The target is immunity protein 8 of a polymorphic toxin system from Pseudomonadota.

Target sequence: MKAIVKSIDTGSHVAFDKDLPEDQMCFGFWVTVQVGPDNEEGGHLYQILVCTPDWIKTKYLHAGAVWGRHMLIVSHYDCDRIKSEIARYVEGCTGKNFWELAQKVARIGAWEFEDYQG

Starting minibinder: SIKELVEELIKNRNLTSEERAKIRARIVELLAEDPENALEVARVLRKYYPSAANRQRIIGYFSVLLRKYHVEPDKKISKAAYNKIISLMKEAQ

Here is the predicted structure of the unmutated complex.
């Protein structure tokens, strides 16, 4: 089975491709990506931090160090480029079952409740 | 309670897709009935996710969840309630 992107959303009231950041060279926001098999409805949610180097340096690195997990680092805001980079990786994922697909997608996106510390 | 539902969703890795959907729907109902329940969600997130970055990520998850239920015929949440719920979660971090 092959993985596909079924939706990309930022959780704002405005669709992802309609809402520009104030500074297109300095931003960081989480997108939520629904990924599932191409032959079934539904899927799981994965979150990707789309950000620029300037934002990481000036806004995100408050404590001196952060883990750079699940980042898509871009030079500037380009909605079509962000969508295509995510889709390219996800649509290259194949597996025998849903869990094989999930493990591959989890390399670029945080599964919805990843990092639980019980 | 909303605490128990959120904890179940976070902790129980054996939930089926149907069971997860029912829990998500119930959480949305409770948040729609009383946006102050967002404070209890925030407390659960602080308990299980010590990283502020992870808590902000999961608040984003709830933002998407609430937006999806906002547009469904039977589960609409007003824009004001949506904004209040998300604001309370963020402020409680």
């Amino acid at each position: 089975m092959k993985a596909i992107v079924k939706s990309i959303d930022t959780g704002s009231h405005v669709a992802f491709d309609k809402d520009l950041p104030e500074d297109q060279m300095c931003f960081g926001f989480w997108v939520t990506v629904q990924v599932g098999p191409d032959n079934e409805e539904g899927g799981h949610l994965y979150q990707i931090l789309v950000c620029t180097p300037d934002w990481i340096k000036t806004k995100y690195l408050h404590a001196g160090a952060v883990w750079g997990r699940h980042m898509l680092i871009v030079s500037h805001y380009d909605c079509d480029r962000i969508k295509s980079e995510i889709a390219r990786y996800v649509e290259g994922c194949t597996g025998k079952n849903f869990w094989e697909l999930a493990q591959k997608v989890a390399r670029i996106g945080a599964w919805e409740f990843e990092d639980y510390q019980g | 309670s909303i605490k128990e539902l959120v904890e179940e969703l976070i902790k129980n890795r054996n939930l089926t897709s149907e069971e997860r959907a029912k829990i998500r729907a119930r959480i949305v109902e409770l948040l729609a009935e009383d946006p102050e329940n967002a404070l209890e969600v925030a407390r659960v997130l602080r308990k299980y996710y010590p990283s502020a970055a992870n808590r902000q990520r999961i608040i984003g998850y709830f933002s998407v969840l609430l937006r999806k239920y906002h547009v469904e015929p039977d589960k609409k949440i007003s824009k004001a309630a949506y904004n209040k719920i998300i604001s309370l979660m963020k402020e409680a971090q």

Every structure and every effect on binding described here is a computed prediction, not a measurement.

## Trial 1: Ser17Phe

Ser17 sits in the binder's second helix and has no contacts we can trust, because the starting design cannot be placed reliably on the target. Consider Ser17Phe, which is predicted to improve binding. The new ring rests against the target's Pro37, Glu40, Gly42, Gly43, His44 and Phe98. Glycines leave their backbone exposed, so a broad, flat side chain can probably lie close here and anchor the binder. This variant becomes the working design.

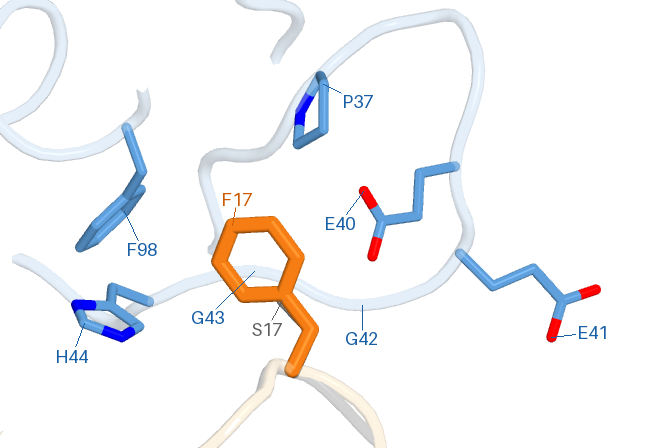
Ser17Phe near target Pro37, Gly43, His44 and Phe98, with the designs superimposed and the old side chain gray, the new one orange and target residues blue. Here and below, any dashes link polar atoms that lie close in one sampled model; the discussion ignores those that don't recur across predictions.

## Trial 2: Tyr61Gln

The mutation is Tyr61Gln, in binder helix 4, where the tyrosine touches target Leu45, Glu112 and Phe113 and hydrogen-bonds to Glu112. The predicted interface is about as good as the working design's. Glutamine gives up Phe113 but hydrogen-bonds to target Gln47 and the Glu112 backbone, while binder Arg20 and Arg24 each lose a contact. Gains and losses seem to cancel, and Tyr61 stays.

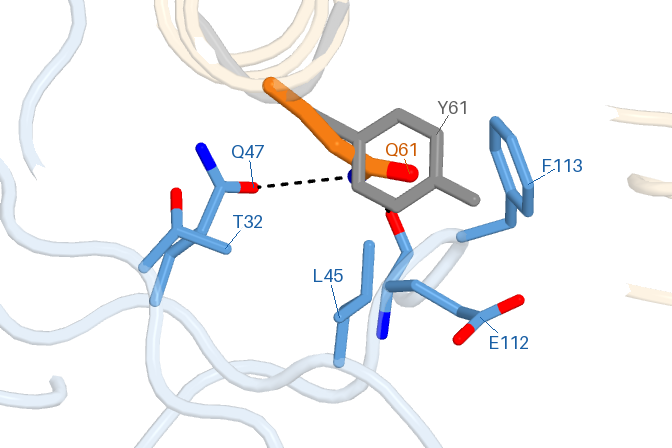
Tyr61Gln beside target Leu45, Gln47, Glu112 and Phe113.

## Trial 3: Arg13Pro, Gly60Asn and Arg67Lys

This trial combines Arg13Pro, in a binder loop, with Gly60Asn and Arg67Lys in helix 4. Arg13 lies against target Trp99 and Trp111, Gly60 grazes Gln47, and Arg67 touches Ser12 and forms a salt bridge with Asp9. The resulting binder is predicted to grip more firmly than the working design.

Pro13 only brushes Trp99. Asn60 meets target Trp30 and hydrogen-bonds to Thr32 and the Thr10 backbone, while Lys67 trades the salt bridge for a bond to the Ser12 backbone. Asparagine may help by reaching polar groups that glycine cannot, but its share cannot be separated from the others. All three mutations are carried forward.

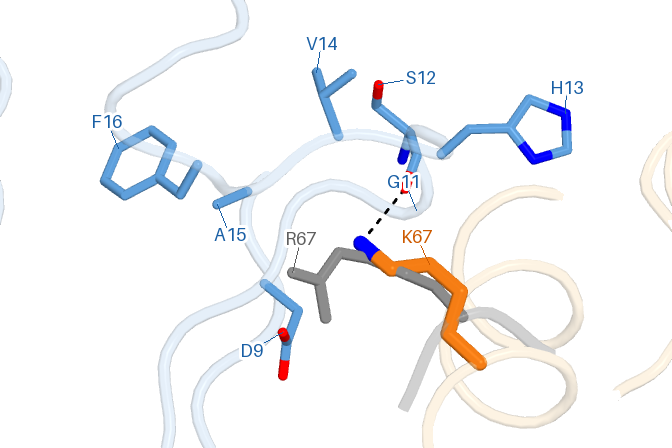
Arg67Lys beside target Asp9, Ser12 and Val14.

## Trial 4: Ile10Leu and Tyr49Leu

Binder Ile10, in helix 1, and Tyr49, in a loop, both touch target Phe113 and Tyr116. Tyr49 also contacts Asp115 and hydrogen-bonds to the Phe113 backbone. Consider Ile10Leu with Tyr49Leu, a pairing expected to weaken binding.

Both leucines still reach the aromatic rings, but Leu49 has no hydroxyl for the hydrogen bond. The binder also loses the Arg20 salt bridge to Glu112 and the contacts of positions 49 and 54 with Asp115. Nonpolar contact alone may be insufficient here, though either mutation could be responsible. Neither is kept.

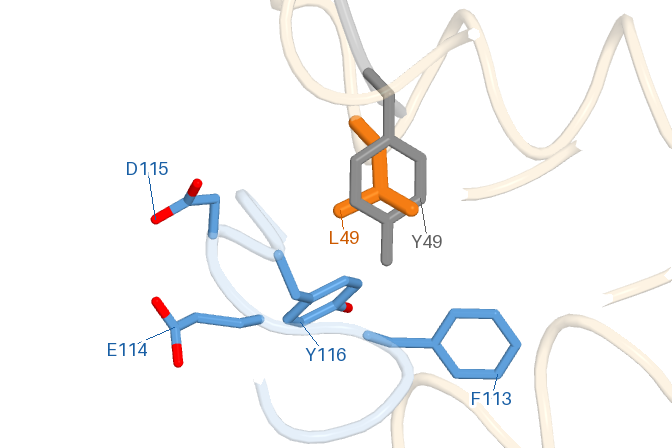
Tyr49Leu beside target Phe113, Asp115 and Tyr116.

## Trial 5: Val64Leu

Val64Leu lengthens a side chain in binder helix 4 that rests on target Asp9 and Thr32. The predicted interface is far worse than the working design's, and the binder no longer has a dependable placement. Valine may fill a shallow space that cannot take a longer residue, so it stays.

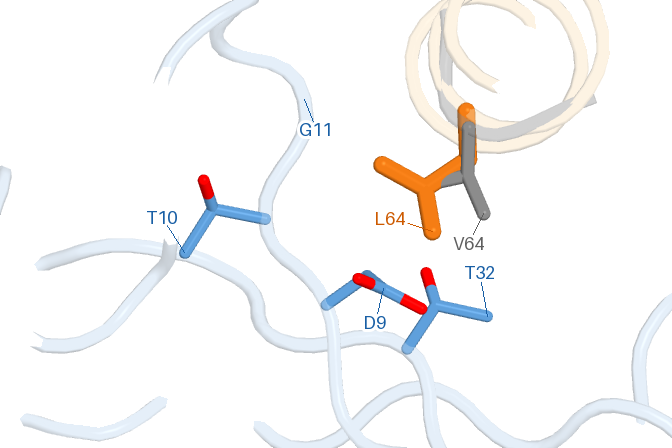
Val64Leu beside target Asp9, Thr10 and Thr32.

## Trial 6: Arg24Trp

Arg24, in binder helix 2, touches target Leu45, hydrogen-bonds to the Gly43 backbone and forms a salt bridge with Glu112. Arg24Trp yields a binder predicted to hold on far less firmly, with no convincing bound arrangement. Tryptophan has neither the charge nor the flexible reach that probably lets arginine link these sites. The mutation is dropped.

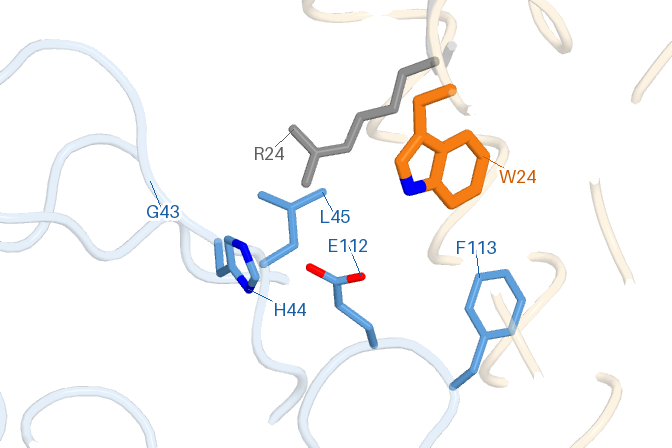
Arg24Trp beside target Gly43, Leu45 and Glu112.

## Trial 7: Gln56Glu and Tyr61Gln

Gln56Glu and Tyr61Gln both fall in binder helix 4. Gln56 has no lasting contact with the target, while Tyr61 now touches Leu45, Glu112 and Phe113 without a hydrogen bond. Together the mutations are predicted to improve binding.

Glu56 makes no lasting contact either, and Gln61 again bonds to target Gln47 and the Glu112 backbone. Those bonds may count for more now that tyrosine has none to lose. Yet Tyr61Gln alone was neutral in an earlier background, so Glu56 or the trial 3 mutations may contribute. Both changes join the working design.

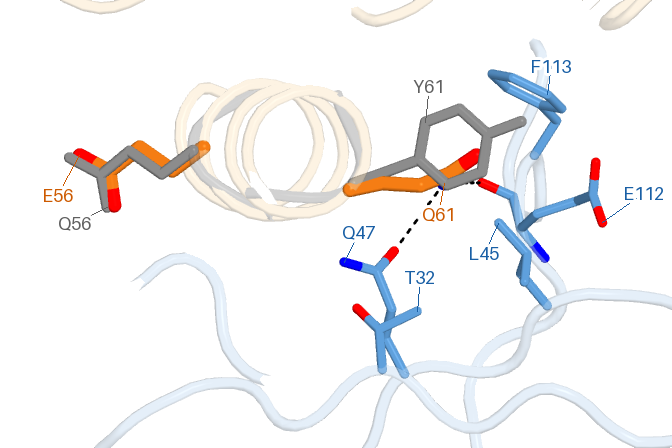
Tyr61Gln and Gln56Glu, with target Leu45, Gln47, Glu112 and Phe113.

## Trial 8: Leu9Phe, Arg24Ser and Arg57Leu

The binder receives Leu9Phe, Arg24Ser and Arg57Leu. Leu9, in helix 1, touches target Phe113, and Arg24 links Gly43, Leu45 and Glu112. Arg57, in helix 4, lies against Trp30, Gln47 and Ala110 and hydrogen-bonds to Gln47 and the backbone of Trp111, Glu112 and Glu114.

The modelled interface is far worse than the working design's, and the binder's position becomes uncertain. Losing the arginines' polar networks is a plausible cause, although the three effects cannot be separated. None of the mutations is kept.

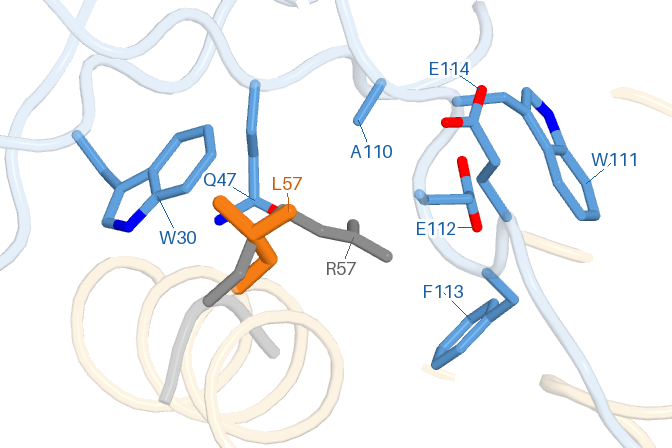
Arg57Leu near target Trp30, Gln47, Trp111 and Glu112, with the designs superimposed.

## Trial 9: Arg24Tyr and Pro50Leu

Arg24Tyr replaces the binder's link to target Gly43, Leu45 and Glu112, and Pro50Leu changes a loop residue that touches Gln117. This binder is expected to grip far less firmly than the working design.

Leu50 keeps the Gln117 contact. Tyr24 hydrogen-bonds to Glu112 and touches Phe113, but the salt bridge and Gly43 bond are gone, and binder Arg57 and Gln61 also lose hydrogen bonds. A neutral hydroxyl seems a poor substitute for arginine, though removing proline may also loosen the loop. Both mutations are discarded.

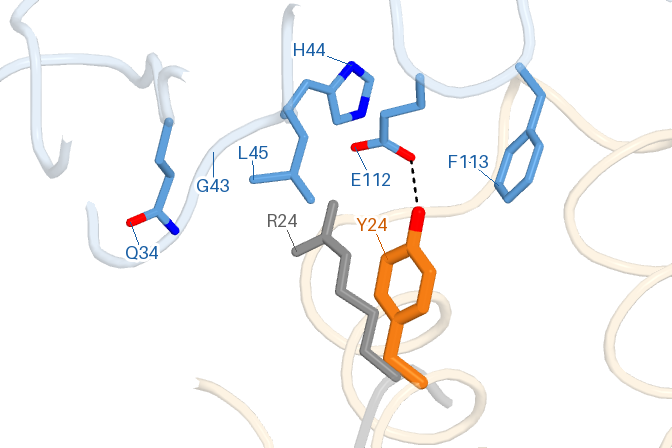
Arg24Tyr beside target Gly43, Leu45, Glu112 and Phe113.

## Trial 10: Ile58Pro and Lys79Thr

Ile58, in binder helix 4, touches target Phe113, and Lys79, in helix 5, touches His13. Consider Ile58Pro with Lys79Thr, which is predicted to weaken binding greatly. No reliable complex emerges. Proline lacks the backbone NH that a helix needs and could distort the segment carrying Arg57 and Gln61, but Lys79Thr is not tested separately. The working design is unchanged.

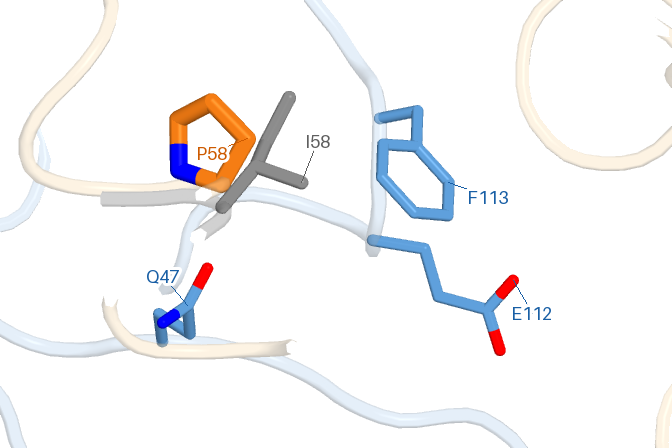
Ile58Pro beside target Gln47, Glu112 and Phe113.

## Trial 11: Arg20Glu

Arg20Glu reverses the charge of a residue in binder helix 2 that touches target His44 and forms a salt bridge with Glu112. The computed interface is far worse than the working design's. Glu20 only skims Gly43 and His44, and binder Arg24 and Gln61 lose their bonds to Gly43 and Gln47, respectively. Repulsion from Glu112 probably outweighs the few contacts gained elsewhere. Arg20 stays.

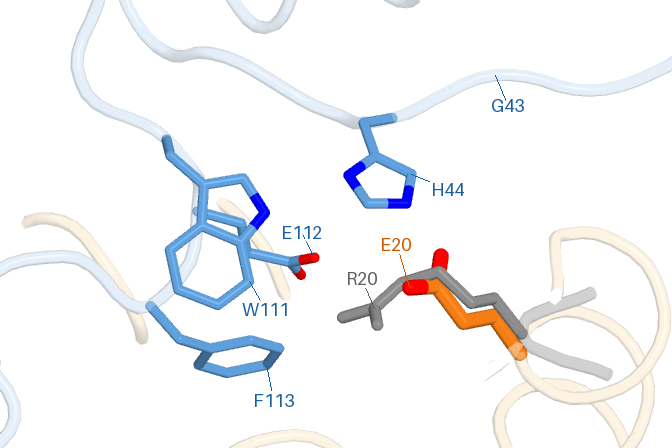
Arg20Glu beside target Gly43, His44 and Glu112.

## Trial 12: Leu65Ile

Leu65, in binder helix 4, makes only glancing contact with target Leu45. Leu65Ile yields a binder predicted to grip less firmly. Isoleucine sits more fully against Leu45, but binder Arg24 and Arg57 lose their hydrogen bonds to the backbone of Gly43 and Trp111, respectively. Branching close to the main chain may shift the helix, so that a local gain costs more elsewhere. Leucine is retained.

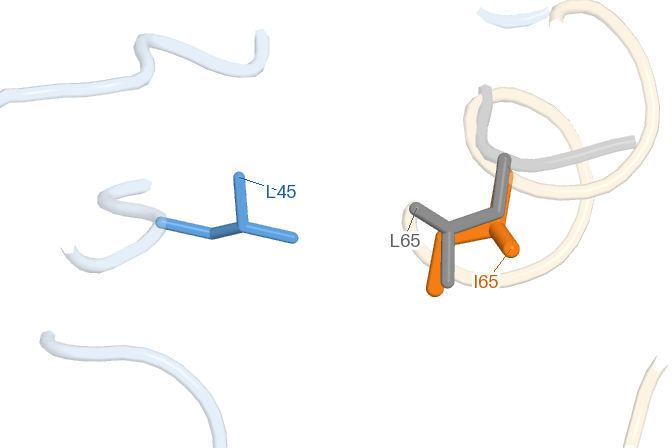
Leu65Ile beside target Leu45.

## Trial 13: Arg57Gln

Binder Arg57 lies against target Trp30 and Ala110 while bonding to Gln47 and the backbone of Trp111, Glu112 and Glu114. Consider Arg57Gln, which is expected to impair binding severely. The binder no longer settles into a credible position. Glutamine is polar but shorter and uncharged, so the site probably needs arginine's reach and its fan of hydrogen-bond donors. That also fits the leucine result in trial 8, and Arg57 stays.

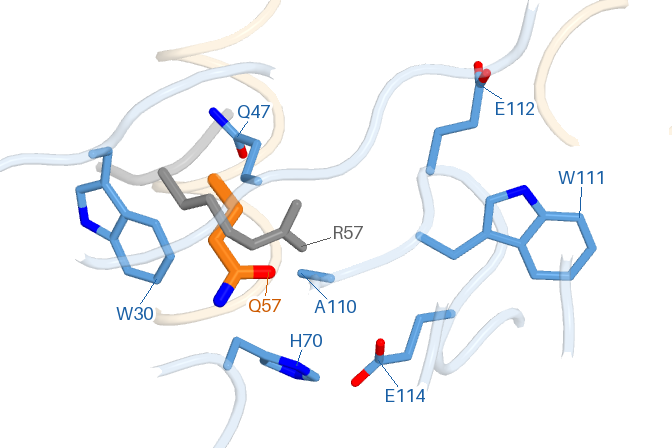
Arg57Gln beside target Trp30, Gln47, Trp111, Glu112 and Glu114.

## Trial 14: Asn54Thr and Lys68Gly

Asn54Thr and Lys68Gly both alter binder helix 4. Asn54 touches and hydrogen-bonds to target Asp115, while Lys68 brushes Ser7 and Asp9. The predicted interface is far worse than the working design's. Thr54 merely grazes Glu114 and Asp115, and Gly68 has no persistent contact. Threonine may be too short to keep the bond, and glycine tends to destabilize helices, so either could be at fault. Neither is carried forward.

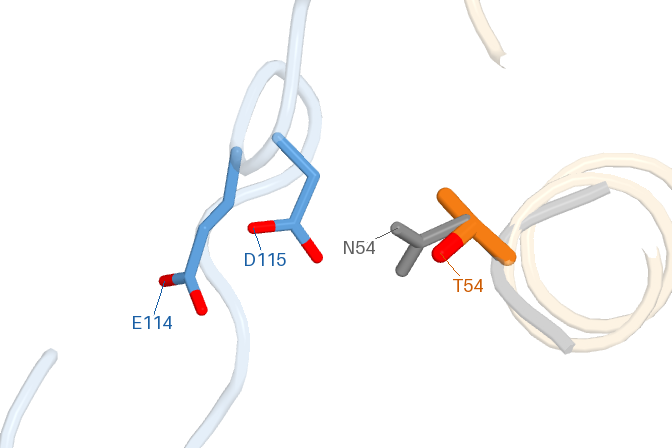
Asn54Thr beside target Glu114 and Asp115.

## Trial 15: Phe17Asn

Phe17Asn replaces the binder ring that covers target Pro37, Glu40, Gly42, Gly43, His44 and Phe98. The resulting binder is predicted to hold the target far less firmly. Asn17 offers just a hydrogen bond to His44, and binder Arg24 and Asn54 also lose contacts. Taken with the original serine, this suggests that a small polar residue cannot replace broad nonpolar coverage here. Phe17 remains.

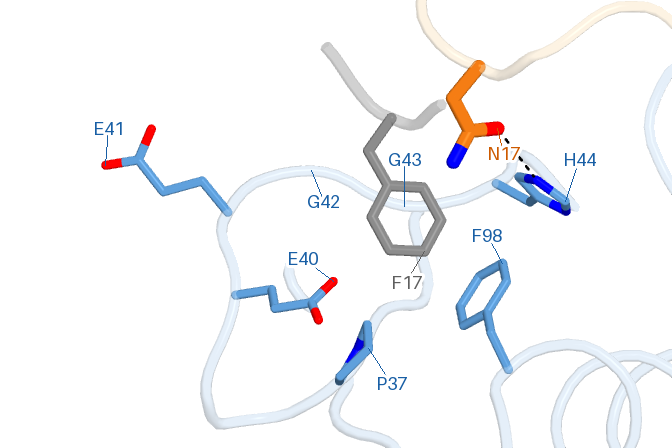
Phe17Asn beside target Pro37, Gly43, His44 and Phe98.

## Trial 16: Ile10Asn

Ile10, in binder helix 1, rests against target Phe113 and Tyr116. Consider Ile10Asn, which is predicted to weaken binding sharply. The bound arrangement becomes unreliable. Leucine at least preserved these contacts in trial 4, whereas an amide probably gains too little from the rings to pay for shedding its water. The mutation is dropped.

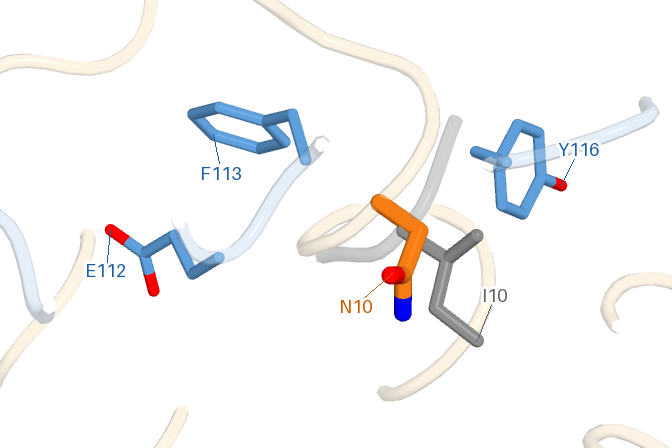
Ile10Asn beside target Phe113 and Tyr116.

## Trial 17: Arg24Met and Val64Lys

This trial pairs Arg24Met with Val64Lys. Binder Arg24 links target Gly43, Leu45 and Glu112, and Val64 now touches Asp9, Thr10 and Thr32. The modelled interface is far worse than the working design's, with no trustworthy placement. Methionine cannot form the salt bridge, and lysine may be too long despite the attraction of Asp9. Both readings fit earlier trials, but neither is isolated here. The working design keeps Arg24 and Val64.

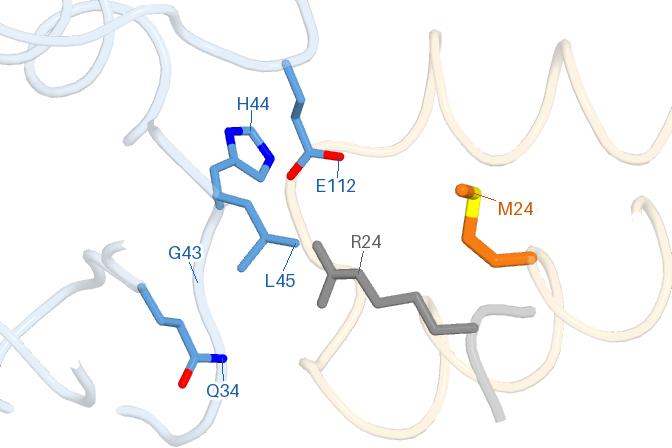
Arg24Met beside target Gly43, Leu45 and Glu112.

## Trial 18: Thr16Ser

Thr16 lies in the binder loop just before Phe17 and has no lasting contact with the target. Thr16Ser yields a binder predicted to grip more firmly. Serine makes no such contact either, but binder Pro13 now meets target Trp111, Asn14 meets Trp99, and Lys67 forms a salt bridge with Asp9. The loop may settle differently, though no direct contact explains the gain. Ser16 joins the working design.

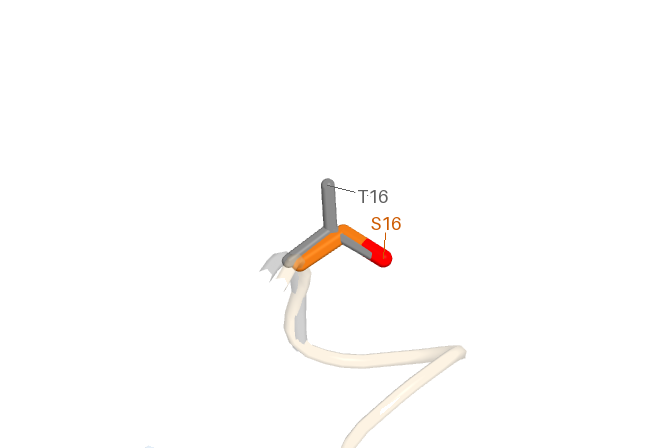
Thr16Ser, with no target residue close enough to draw.

## Trial 19: Glu18Ser

Glu18, in binder helix 2, also lacks a persistent target contact. Consider Glu18Ser, which is predicted to weaken binding greatly. Ser18 brushes target Glu40, while binder Asn14 loses Trp99 and Ser63 loses Gly11. These changes hardly explain so large an effect. Glutamate may stabilize the start of the helix that presents Phe17, and it is kept.

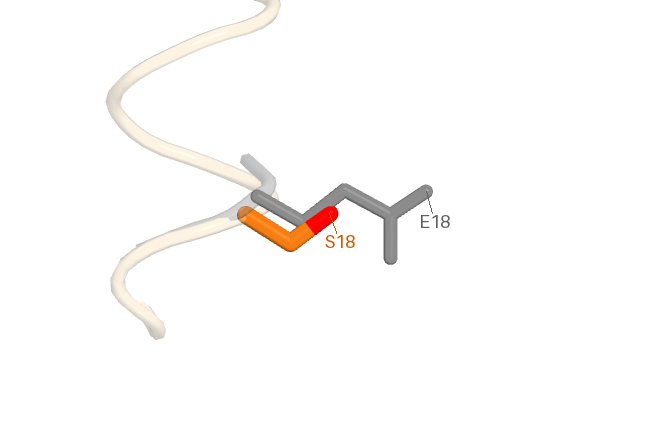
Glu18Ser, with no target residue near enough to show.

## What the target wants from a binder

The best design overall comes from trial 18. It carries Arg13Pro, Thr16Ser, Ser17Phe, Gln56Glu, Gly60Asn, Tyr61Gln and Arg67Lys, and its confidently predicted interface is far better than that of the starting design.

Final sequence: SIKELVEELIKNPNLSFEERAKIRARIVELLAEDPENALEVARVLRKYYPSAANRERIINQFSVLLKKYHVEPDKKISKAAYNKIISLMKEAQ

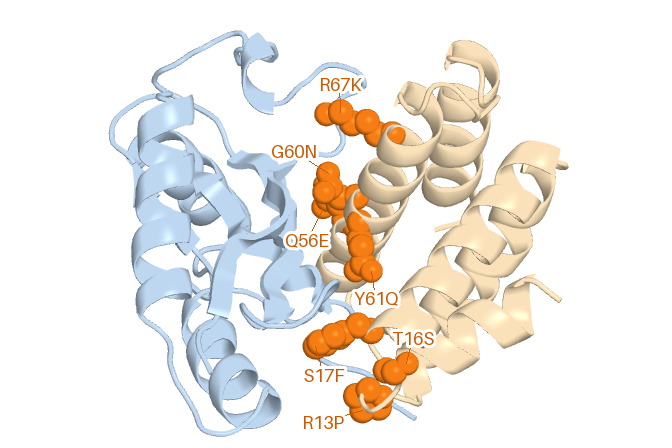
The final complex, with the target pale blue, the binder pale orange and side chains that differ from the start as orange spheres.

The predictions favor two nonpolar anchors on the binder: an aromatic ring at position 17 for the target patch around Pro37, Gly43, His44 and Phe98, and a hydrophobic residue such as Ile10 against Phe113 and Tyr116. They also favor arginine at positions 20 and 24, paired with target Glu112, and at 57, bonded to Gln47 and the backbone around Glu112. A compact valine suits position 64, against target Asp9, Thr10 and Thr32.

Support for binder Tyr49, Asn54, Asn60, Gln61 and Lys67 is less direct, since it comes from combined mutations. These residues offer polar groups to the target's side chains and exposed backbone.

The predictions argue against small polar residues at the anchors, removing or reversing the charge of those three arginines, and longer side chains at 64. Proline or glycine within helix 4 also looks risky. Even conservative swaps such as Leu65Ile, or changes at a position with no direct contact such as Glu18, can cost predicted binding, so each mutation is best judged across the whole interface.